# Side chains at the interface between a minibinder and a MaoC family dehydratase

The starting design was a 74-residue, four-helix minibinder set against a MaoC family dehydratase from Rhizobium. All structures and binding outcomes here were computed, and none was measured.

Target sequence: MKLLDLYPPGTRLELGSVTFTADDIIRFAEKFDPQPFHVDAEAAKTYVFGALCASGWHTCANWMKSFIGFITREITRLKTEGIAPPKLGPSPGFAELQWLKPVYAGDTITFFMTPIDSRTVKGRHRYILNSALSEGVNQNGETVLRFKSNLIEFFPDEEPMP

Starting binder: MTLEEIEERLIEEFRRQVGENEELDRMLRRNVRPVQAYSKAHVELTPEALEELYEFQMLMFFGEQGLARYFRRM

Co-folded model of the target and the binder:
């Protein structure tokens, strides 16, 4: 069964939610984005955001984690129902990435994916290129993250990858 | 490992799974390079930091290898 058969265009899928704790925000930012307002709650009070907030890359990583959790649960459910799940490949990336509002320590972000379209692409093997609108929304209903995501999908009868 | 080697490994793995395609190659490089440029400007790129960046970028494109290691340590 193909991904678009399961989730028609326009179906807004709830992937999951993540609460951004101060400790997680600091731990991520110390490695990948060590700006003062991402690593030091006291220092953050003096910057334009006014409080400790997550790196935008941290929000993106949690979207991906939520997507993987959602897909894993769906594949497990389909197998239990005797339905062949879609064969999902890697993502070639995203476009139009926007961090629209800060994500503060204590915020809970719910992540979504809304399928837009899919196309068959021919090459060495044929594959499906899926695109979707992907979002993160905080506990106040405000969009904090938005991008166009892309995902490779393989046809059920394609040869296994090496 | 260098930033250049990370990019080439990501692209080679993608090509192995999907095959060669110029549009996909351009999309991949467009998404890999800004994160690496940001890291180069703001992070000391020790061997450990480069390994973590590689795992983060593997998460971004492939989902599996970096996710469990990265988020369990958080």
């Amino acid at each position: 069964m193909k991904l678009l058969d399961l989730y028609p265009p326009g179906t807004r899928l709830e992937l999951g939610s993540v609460t951004f704790t101060a400790d997680d925000i600091i731990r991520f930012a110390e490695k990948f984005d060590p700006q003062p307002f991402h690593v030091d709650a006291e220092a953050a009070k003096t910057y334009v955001f006014g409080a400790l907030c997550a790196s935008g890359w941290h929000t993106c990583a949690n979207w991906m984690k939520s997507f993987i959790g959602f897909i894993t649960r769906e594949i497990t459910r389909l197998k239990t129902e005797g339905i062949a799940p879609p064969k999902l490949g890697p993502s070639p990336g995203f476009a139009e990435l926007q961090w629209l509002k800060p994500v503060y320590a204590g915020d809970t972000i719910t992540f979504f994916m809304t399928p837009i379209d899919s196309r068959t692409v021919k090459g060495r093997h044929r594959y499906i290129l899926n695109s979707a609108l992907s979002e993160g929304v905080n506990q106040n209903g405000e969009t904090v993250l938005r991008f166009k995501s892309n995902l490779i999908e393989f046809f059920p009868d394609e040869e296994p990858m090496p | 490992m260098t930033l250049e080697e990370i990019e080439e490994r990501l692209i080679e793995e993608f090509r192995r799974q999907v095959g060669e395609n110029e549009e996909l190659d351009r999309m991949l490089r467009r998404n890999v390079r800004p994160v690496q440029a940001y890291s180069k400007a703001h992070v000391e790129l020790t061997p450990e930091a480069l390994e973590e960046l590689y795992e983060f970028q593997m998460l971004m494109f492939f989902g599996e290898q970096g996710l469990a290691r990265y988020f369990r340590r958080m």

The binder's first helix and the start of its second lay along the target's Pro90–Phe94 loop, where binder Asn31 and Phe61 made hydrogen bonds to the backbone. Farther along helix 2, binder Tyr38 bonded to target Asp33 and Gln35. Helices 3 and 4 covered a helical target surface bearing Phe28, Phe32, Ala61, Met64 and Ile68.

Each variant was made by editing the incumbent, the best binder up to that point.

## 1. p.Leu28Ser

Binder Leu28, in helix 2, rested against target Pro92. Introduced into the starting design, p.Leu28Ser produced a large loss in predicted binding. The variant could not be placed with confidence. Serine was probably too small and polar to replace leucine against the proline ring.

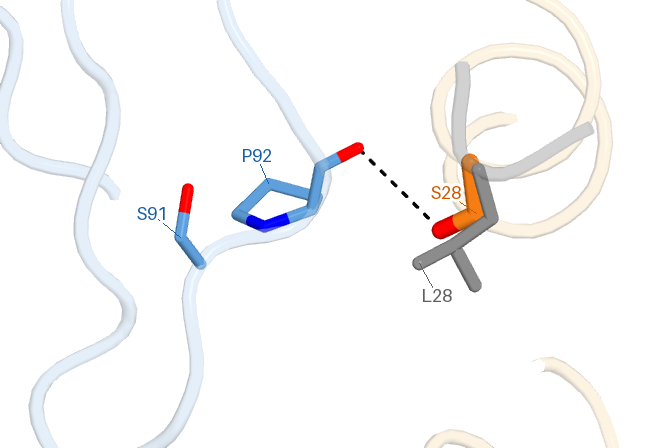
The p.Leu28Ser site beside target Ser91 and Pro92, with the old side chain gray, the new one orange and target residues blue. These views use one predicted model apiece and draw its polar contacts as dashes; a bond that most other predictions lack is treated as absent in the text.

## 2. p.Pro34Gln

Binder Pro34 sat within helix 2 and had no consistent target contact. Taken on its own, p.Pro34Gln appeared to favor predicted binding strongly, and the variant became the incumbent. Gln34 only grazed target Phe94, but binder Tyr38 and His42 gained packing against target Trp57 and Gln35, respectively. Proline lacks the amide hydrogen that a helix uses, so its removal probably let helix 2 seat better.

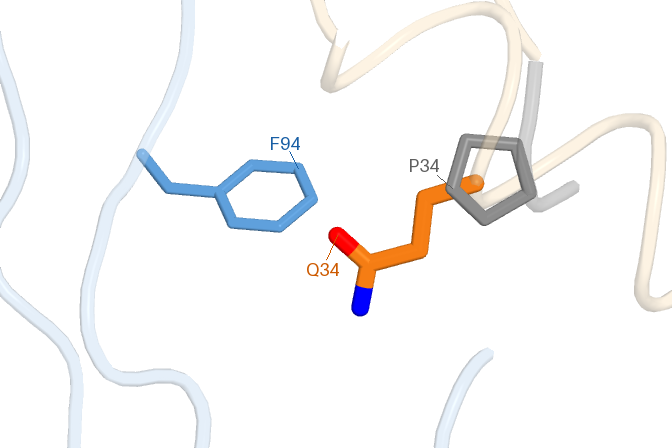
The p.Pro34Gln site beside target Phe94.

## 3. p.Asn31Tyr

Binder Asn31, in helix 2, touched target Gly93 and Phe94 and hydrogen-bonded to the latter's backbone. The p.Asn31Tyr variant showed greatly reduced binding in the prediction. Tyrosine kept both packing contacts but lost the bond, suggesting that a bulky ring could not substitute for a short polar group here.

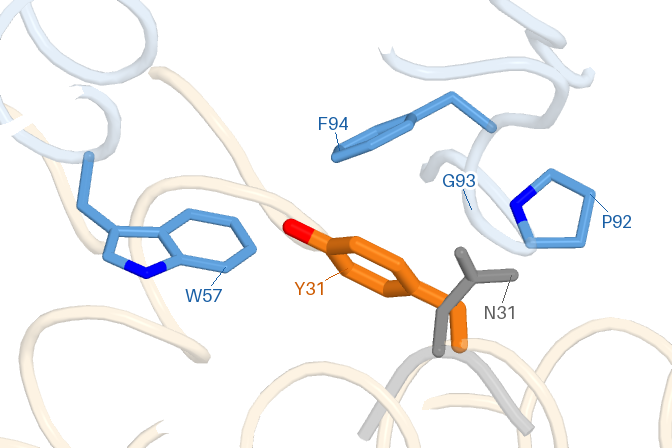
The p.Asn31Tyr site with target Trp57, Pro92, Gly93 and Phe94.

## 4. p.Gln17Ile + p.Met60Ile

Binder Gln17, in helix 1, lay on target Pro90, and binder Met60, in helix 3, met target Cys60 and Phe94. Introduced into the incumbent, the pair produced essentially no net change in predicted binding and was not kept. Ile17 added target Phe154, whereas Ile60 made only glancing contacts and binder Tyr38 lost target Asp33. Gains and losses may have cancelled, or all been minor.

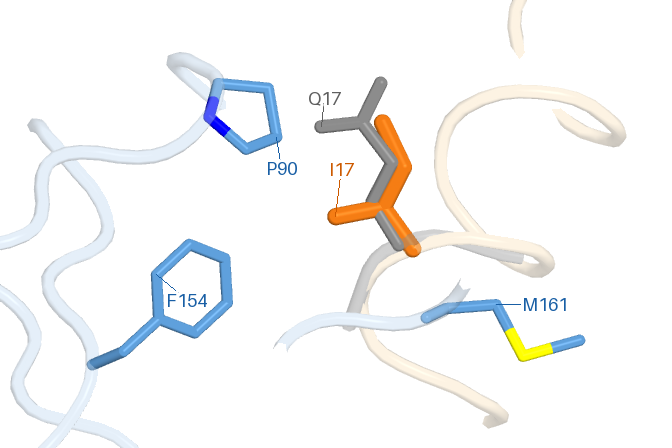
The p.Gln17Ile site with target Pro90, Phe154 and Met161.

## 5. p.Val43Trp

Binder Val43, in the loop after helix 2, touched target Phe32. Taken alone, p.Val43Trp appeared to disfavor modelled binding. Tryptophan retained that contact and also reached target Lys31 and Pro34, so the contacts did not explain the loss.

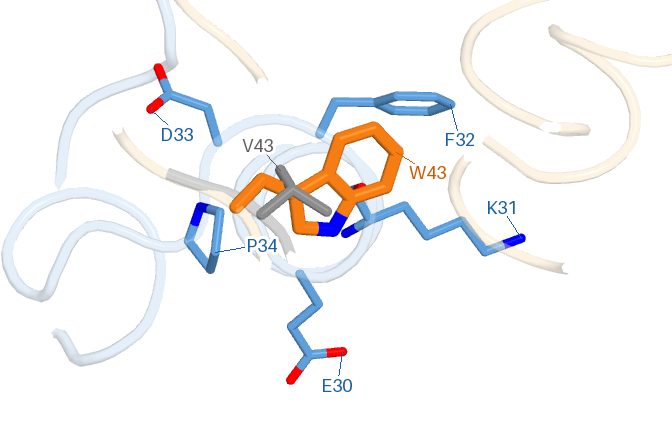
The p.Val43Trp site along target Glu30 through Pro34.

## 6. p.Asn31Leu + p.Gln34Phe

In binder helix 2, Asn31 bonded to the backbone of target Phe94, a residue that binder Gln34 just brushed. The double variant showed sharply reduced predicted binding. No reliable pose emerged. Leucine's side chain cannot form that hydrogen bond, a plausible cause, although the phenylalanine may have contributed.

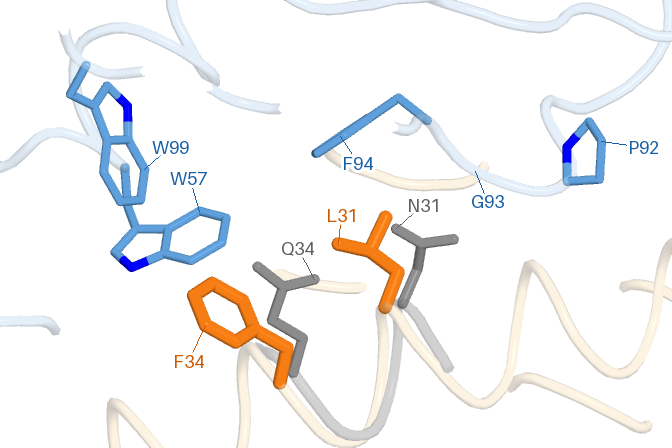
The p.Asn31Leu + p.Gln34Phe sites with target Trp57, Gly93, Phe94 and Trp99.

## 7. p.Asn21Met + p.Arg30Glu + p.Gly63Leu

These binder residues made only light contacts: loop residue Asn21 with target Val121 and Tyr127, helix 2 Arg30 with target Phe94, and loop residue Gly63 with target Met64 and Ile68. Together, the edits produced a large loss in computed binding. The binder's placement became uncertain. Asparagine and glycine often support tight turns, so the loops may have suffered, but no edit could be singled out.

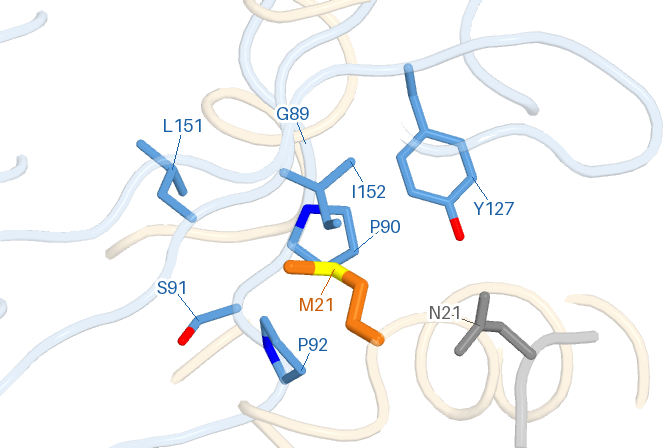
The p.Asn21Met site near target Pro90, Tyr127 and Ile152, with the variant laid onto the earlier design's pose.

## 8. p.Asn31Ser

Binder Asn31 still lay against target Gly93 and Phe94, bonded to the Phe94 backbone. On its own, p.Asn31Ser appeared to favor predicted binding and was carried forward. Serine kept the bond and the packing on target Phe94 while releasing Gly93. Binder Phe14, Met27 and Gln34 gained contacts with target Ser91, Leu129 and Phe94, respectively. The shorter polar side chain probably allowed a closer fit.

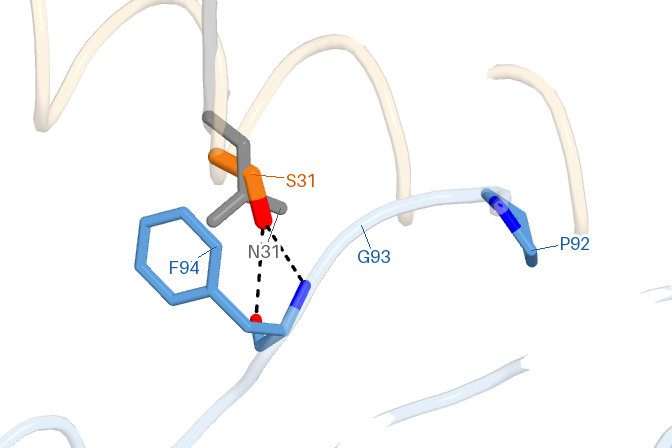
The p.Asn31Ser site with target Pro92, Gly93 and Phe94.

## 9. p.Ser31Asn + p.Gln34Glu

Binder Ser31 and Gln34 both touched target Phe94, the serine also bonding to its backbone. The variant carrying both edits showed reduced predicted binding. Asn31 preserved the bond, but Glu34 only skimmed Phe94, and the newly gained contacts with target Ser91 and Leu129 disappeared. Undoing the serine edit could account for this without any penalty from glutamate.

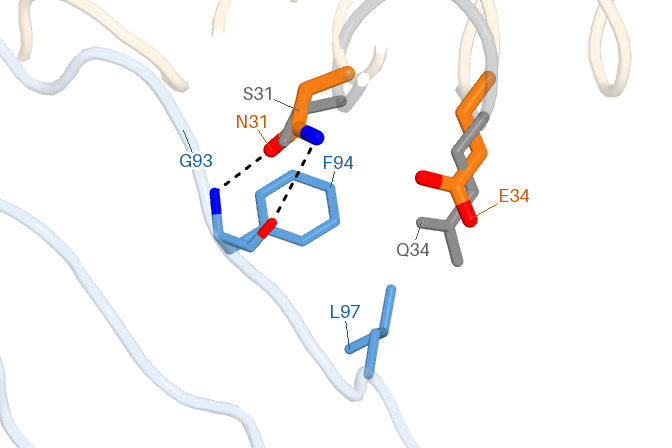
The p.Ser31Asn + p.Gln34Glu sites with target Gly93, Phe94 and Leu97.

## 10. p.Leu59Tyr + p.Met60Ala

In helix 3, binder Leu59 covered target Ala61 and Met64, and binder Met60 touched target Cys60. Introduced into the incumbent, the pair produced a loss in modelled binding. Tyr59 traded target Ala61 for Ile68 and a hydrogen bond to the Lys65 backbone, while Ala60 scarcely reached target Met64. The new bond apparently did not repay the lost nonpolar packing, though either edit could have been responsible.

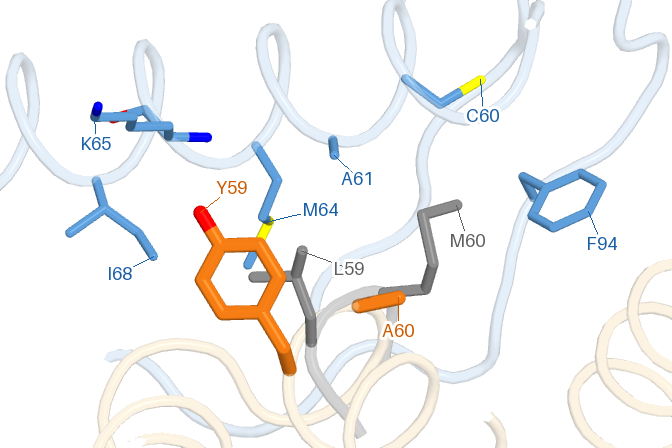
The p.Leu59Tyr + p.Met60Ala sites with target Cys60, Ala61, Met64, Lys65 and Ile68.

## 11. p.Gln34Asp

Binder Gln34 leaned on target Phe94. By itself, p.Gln34Asp appeared roughly binding-neutral in the prediction, and the incumbent stayed. Aspartate held no consistent target contact, which suggested that the earlier gain here came mainly from removing proline.

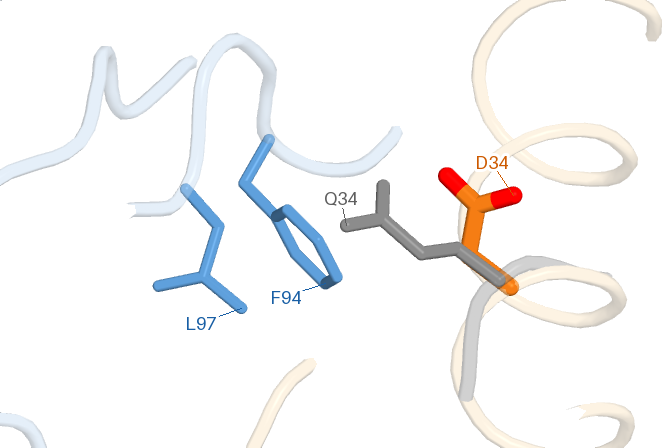
The p.Gln34Asp site with target Phe94 and Leu97.

## 12. p.Val18Trp

Binder Val18, in helix 1, nestled among target Pro90, Tyr127 and Ile152, its backbone bonding to target Arg124 and Tyr127. The p.Val18Trp variant showed much weaker predicted binding. It had no dependable pose, probably because a site that fitted valine could not accommodate an indole ring.

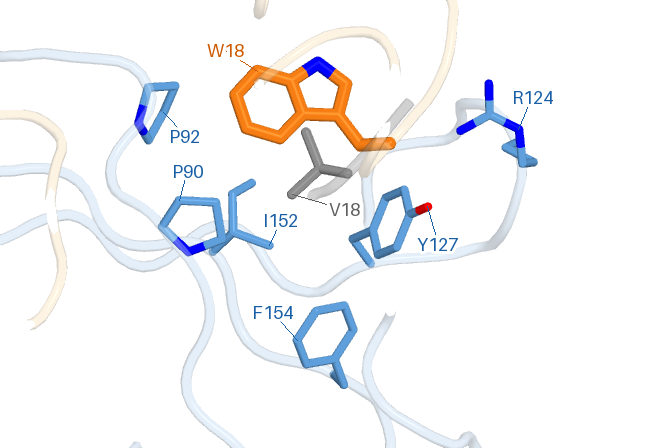
The p.Val18Trp site among target Pro90, Arg124, Tyr127, Ile152 and Phe154.

## 13. p.Met60Ile

Binder Met60 reached from helix 3 to target Cys60. Introduced alone, p.Met60Ile produced no appreciable change in computed binding and was not retained. Isoleucine merely brushed target Met64 and Ser91. The cysteine contact thus seemed dispensable, at least with a sizeable nonpolar residue in place.

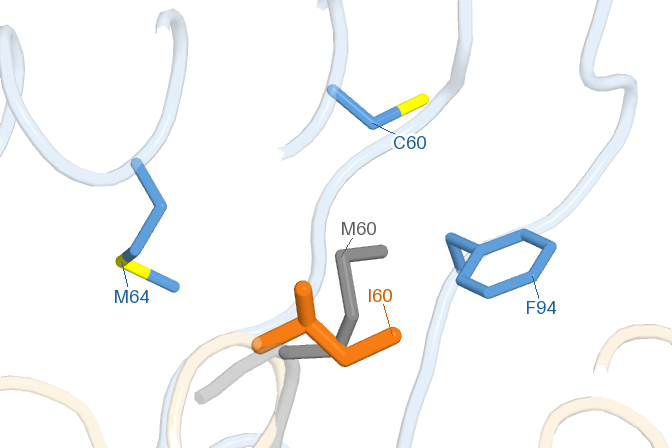
The p.Met60Ile site with target Cys60, Met64 and Phe94.

## 14. p.Leu28Tyr + p.Gln34Val

Binder Leu28 met target Pro92 through packing and a backbone hydrogen bond, while binder Gln34 touched target Phe94. Taken together, the edits appeared to disfavor predicted binding strongly. Both new residues kept those contacts, but binder Phe14 lost target Ser91 and Ile152, and binder Leu24 lost target Leu129. Tyrosine's bulk may have displaced its neighbors, or valine may have weakened helix 2.

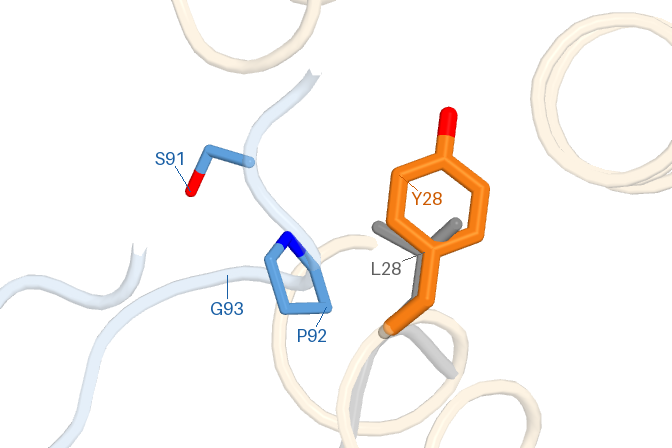
The p.Leu28Tyr site with target Ser91, Pro92 and Gly93.

## 15. p.His42Glu + p.Phe62Lys

Binder His42, in helix 2, touched target Gln35, and binder Phe62, in helix 3, covered target Pro90. This variant showed greatly reduced modelled binding. The pose shifted: Glu42 hydrogen-bonded to target Gln35, Lys62 found no stable partner, and binder Tyr38 left target Asp33 for Leu97. Replacing an aromatic ring with a charge beside proline was a plausible cost, though it was not tested separately.

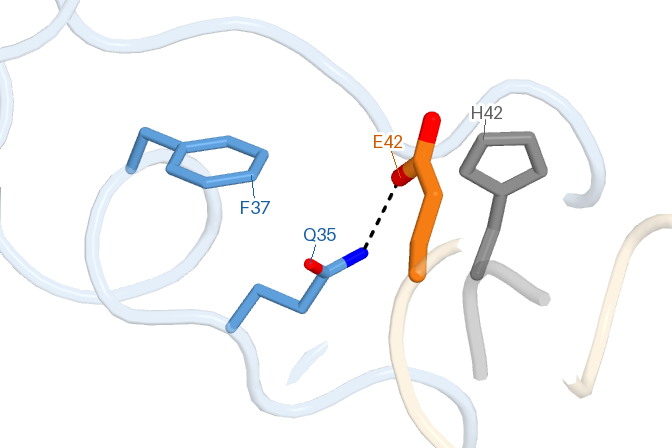
The p.His42Glu site with target Gln35 and Phe37, the old binder laid onto the new pose.

## 16. p.Val35Ile + p.Tyr70Phe

Binder Val35, in helix 2, contacted target Trp57 and Phe94, and binder Tyr70, in helix 4, contacted target Phe28 and Phe32. Introduced into the incumbent, the pair produced a gain in predicted binding, and both edits were kept. Those contacts persisted, and Phe70 added target Ala61. An extra methylene and the loss of a hydroxyl could each suit these nonpolar surfaces, so the credit remained unresolved.

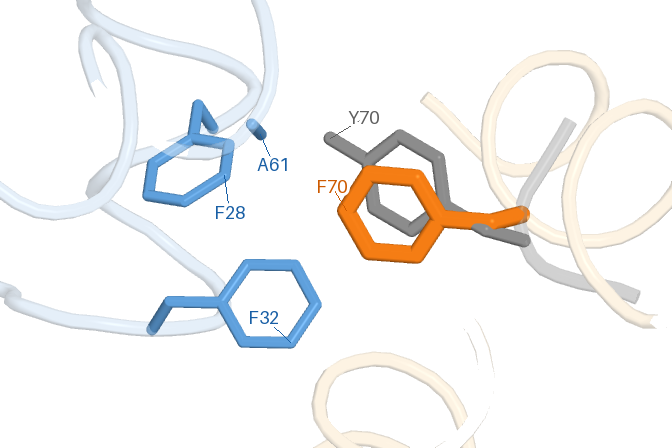
The p.Tyr70Phe site with target Phe28, Phe32 and Ala61.

## 17. p.Asp25Glu + p.Glu52Asn + p.Phe71Leu

Binder Asp25, in helix 2, had no regular target partner. Binder Glu52, in helix 3, touched target Phe32, and binder Phe71, in helix 4, touched target Ala61 and Lys65. As a group, the edits appeared to favor computed binding, and all were carried forward.

Glu25 stayed off the interface, Asn52 added a hydrogen bond to the backbone of target Lys31, and Leu71 kept only target Lys65. Elsewhere, binder Val18, Val43 and Glu64 gained target Phe154, Pro34 and Ile68, respectively. The new bond or the wider repacking may have helped, but no edit was isolated.

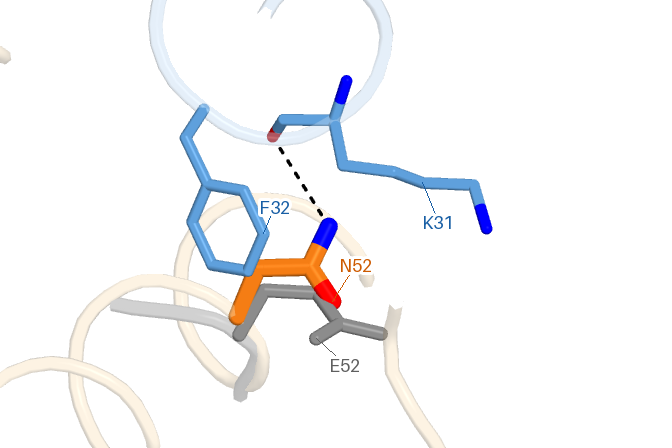
The p.Glu52Asn site with target Lys31 and Phe32.

## 18. p.Gln17Leu + p.Met74Gln

Binder Gln17 lay on target Pro90, and the binder's terminal Met74 on target Phe28. The double variant showed reduced predicted binding. Leu17 kept its proline contact, but Gln74 left Phe28 and only grazed target Lys31 and Phe32. Binder Met60, Glu64 and Phe70 also lost contacts. A polar terminus may have loosened helix 4, although an effect of Leu17 could not be excluded.

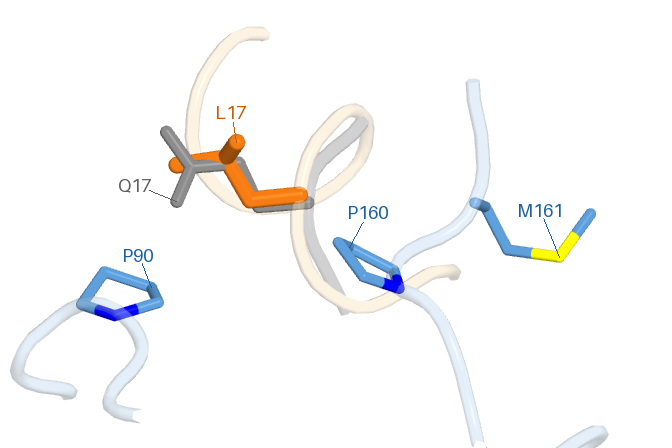
The p.Gln17Leu site with target Pro90, Pro160 and Met161.

## 19. p.Leu59Ile + p.Glu64Asp

Binder Leu59 sat against target Ala61 and Met64, and binder Glu64, in helix 4, against target Ile68. Introduced into the incumbent, these edits produced a loss in predicted binding. Ile59 hardly reached target Met64, Asp64 had no lasting contact, and binder Val18 lost packing against target Ile152 and Phe154. Both replacements have less reach, which may have mattered despite their conservative chemistry.

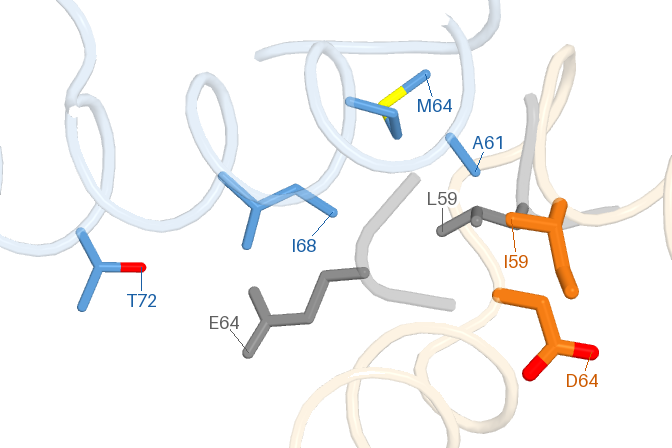
The p.Leu59Ile + p.Glu64Asp sites with target Ala61, Met64, Ile68 and Thr72.

## The resulting design and what the target wants

The best design was variant 17, with a confidently modelled interface and predicted binding far better than the start's. It carried p.Asp25Glu + p.Asn31Ser + p.Pro34Gln + p.Val35Ile + p.Glu52Asn + p.Tyr70Phe + p.Phe71Leu.

Final binder: MTLEEIEERLIEEFRRQVGENEELERMLRRSVRQIQAYSKAHVELTPEALENLYEFQMLMFFGEQGLARFLRRM

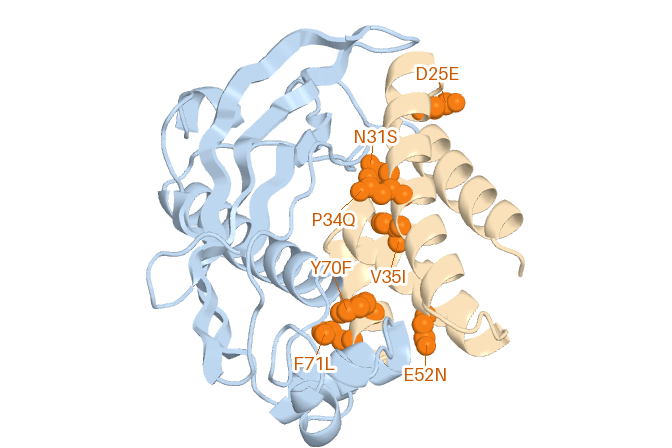
The final complex, with the target pale blue, the binder pale orange and side chains that differ from the start as orange spheres.

Around target Pro90, Pro92 and Ile152, the predictions favored closely fitted nonpolar side chains, supplied by binder Phe14, Val18, Leu24, Leu28 and Phe62. Beside them, binder position 31 needed a small hydrogen-bonding partner for the backbone of target Phe94, with serine preferred to asparagine. Binder position 34 accepted glutamine or aspartate and seemed chiefly to need an uninterrupted helix.

Across target Phe28, Phe32, Trp57, Ala61 and Met64, the favored design spread a hydrophobic face of Ile35, Phe56, Leu59, Phe70 and Met74, edged by hydrogen bonds from binder Tyr38 and Asn52. Support for these residues came from combined edits or contacts alone, making individual preferences less certain. Binder position 60 tolerated either methionine or isoleucine.

The predictions argued against proline at binder position 34, tryptophan at 18 or 43, serine at 28 and tyrosine at 31. More tentatively, they disfavored reshaping binder Leu59 or making positions 62 and 74 polar. Overall, they favored side chains sized to the target's surface and able to preserve hydrogen bonds to its backbone.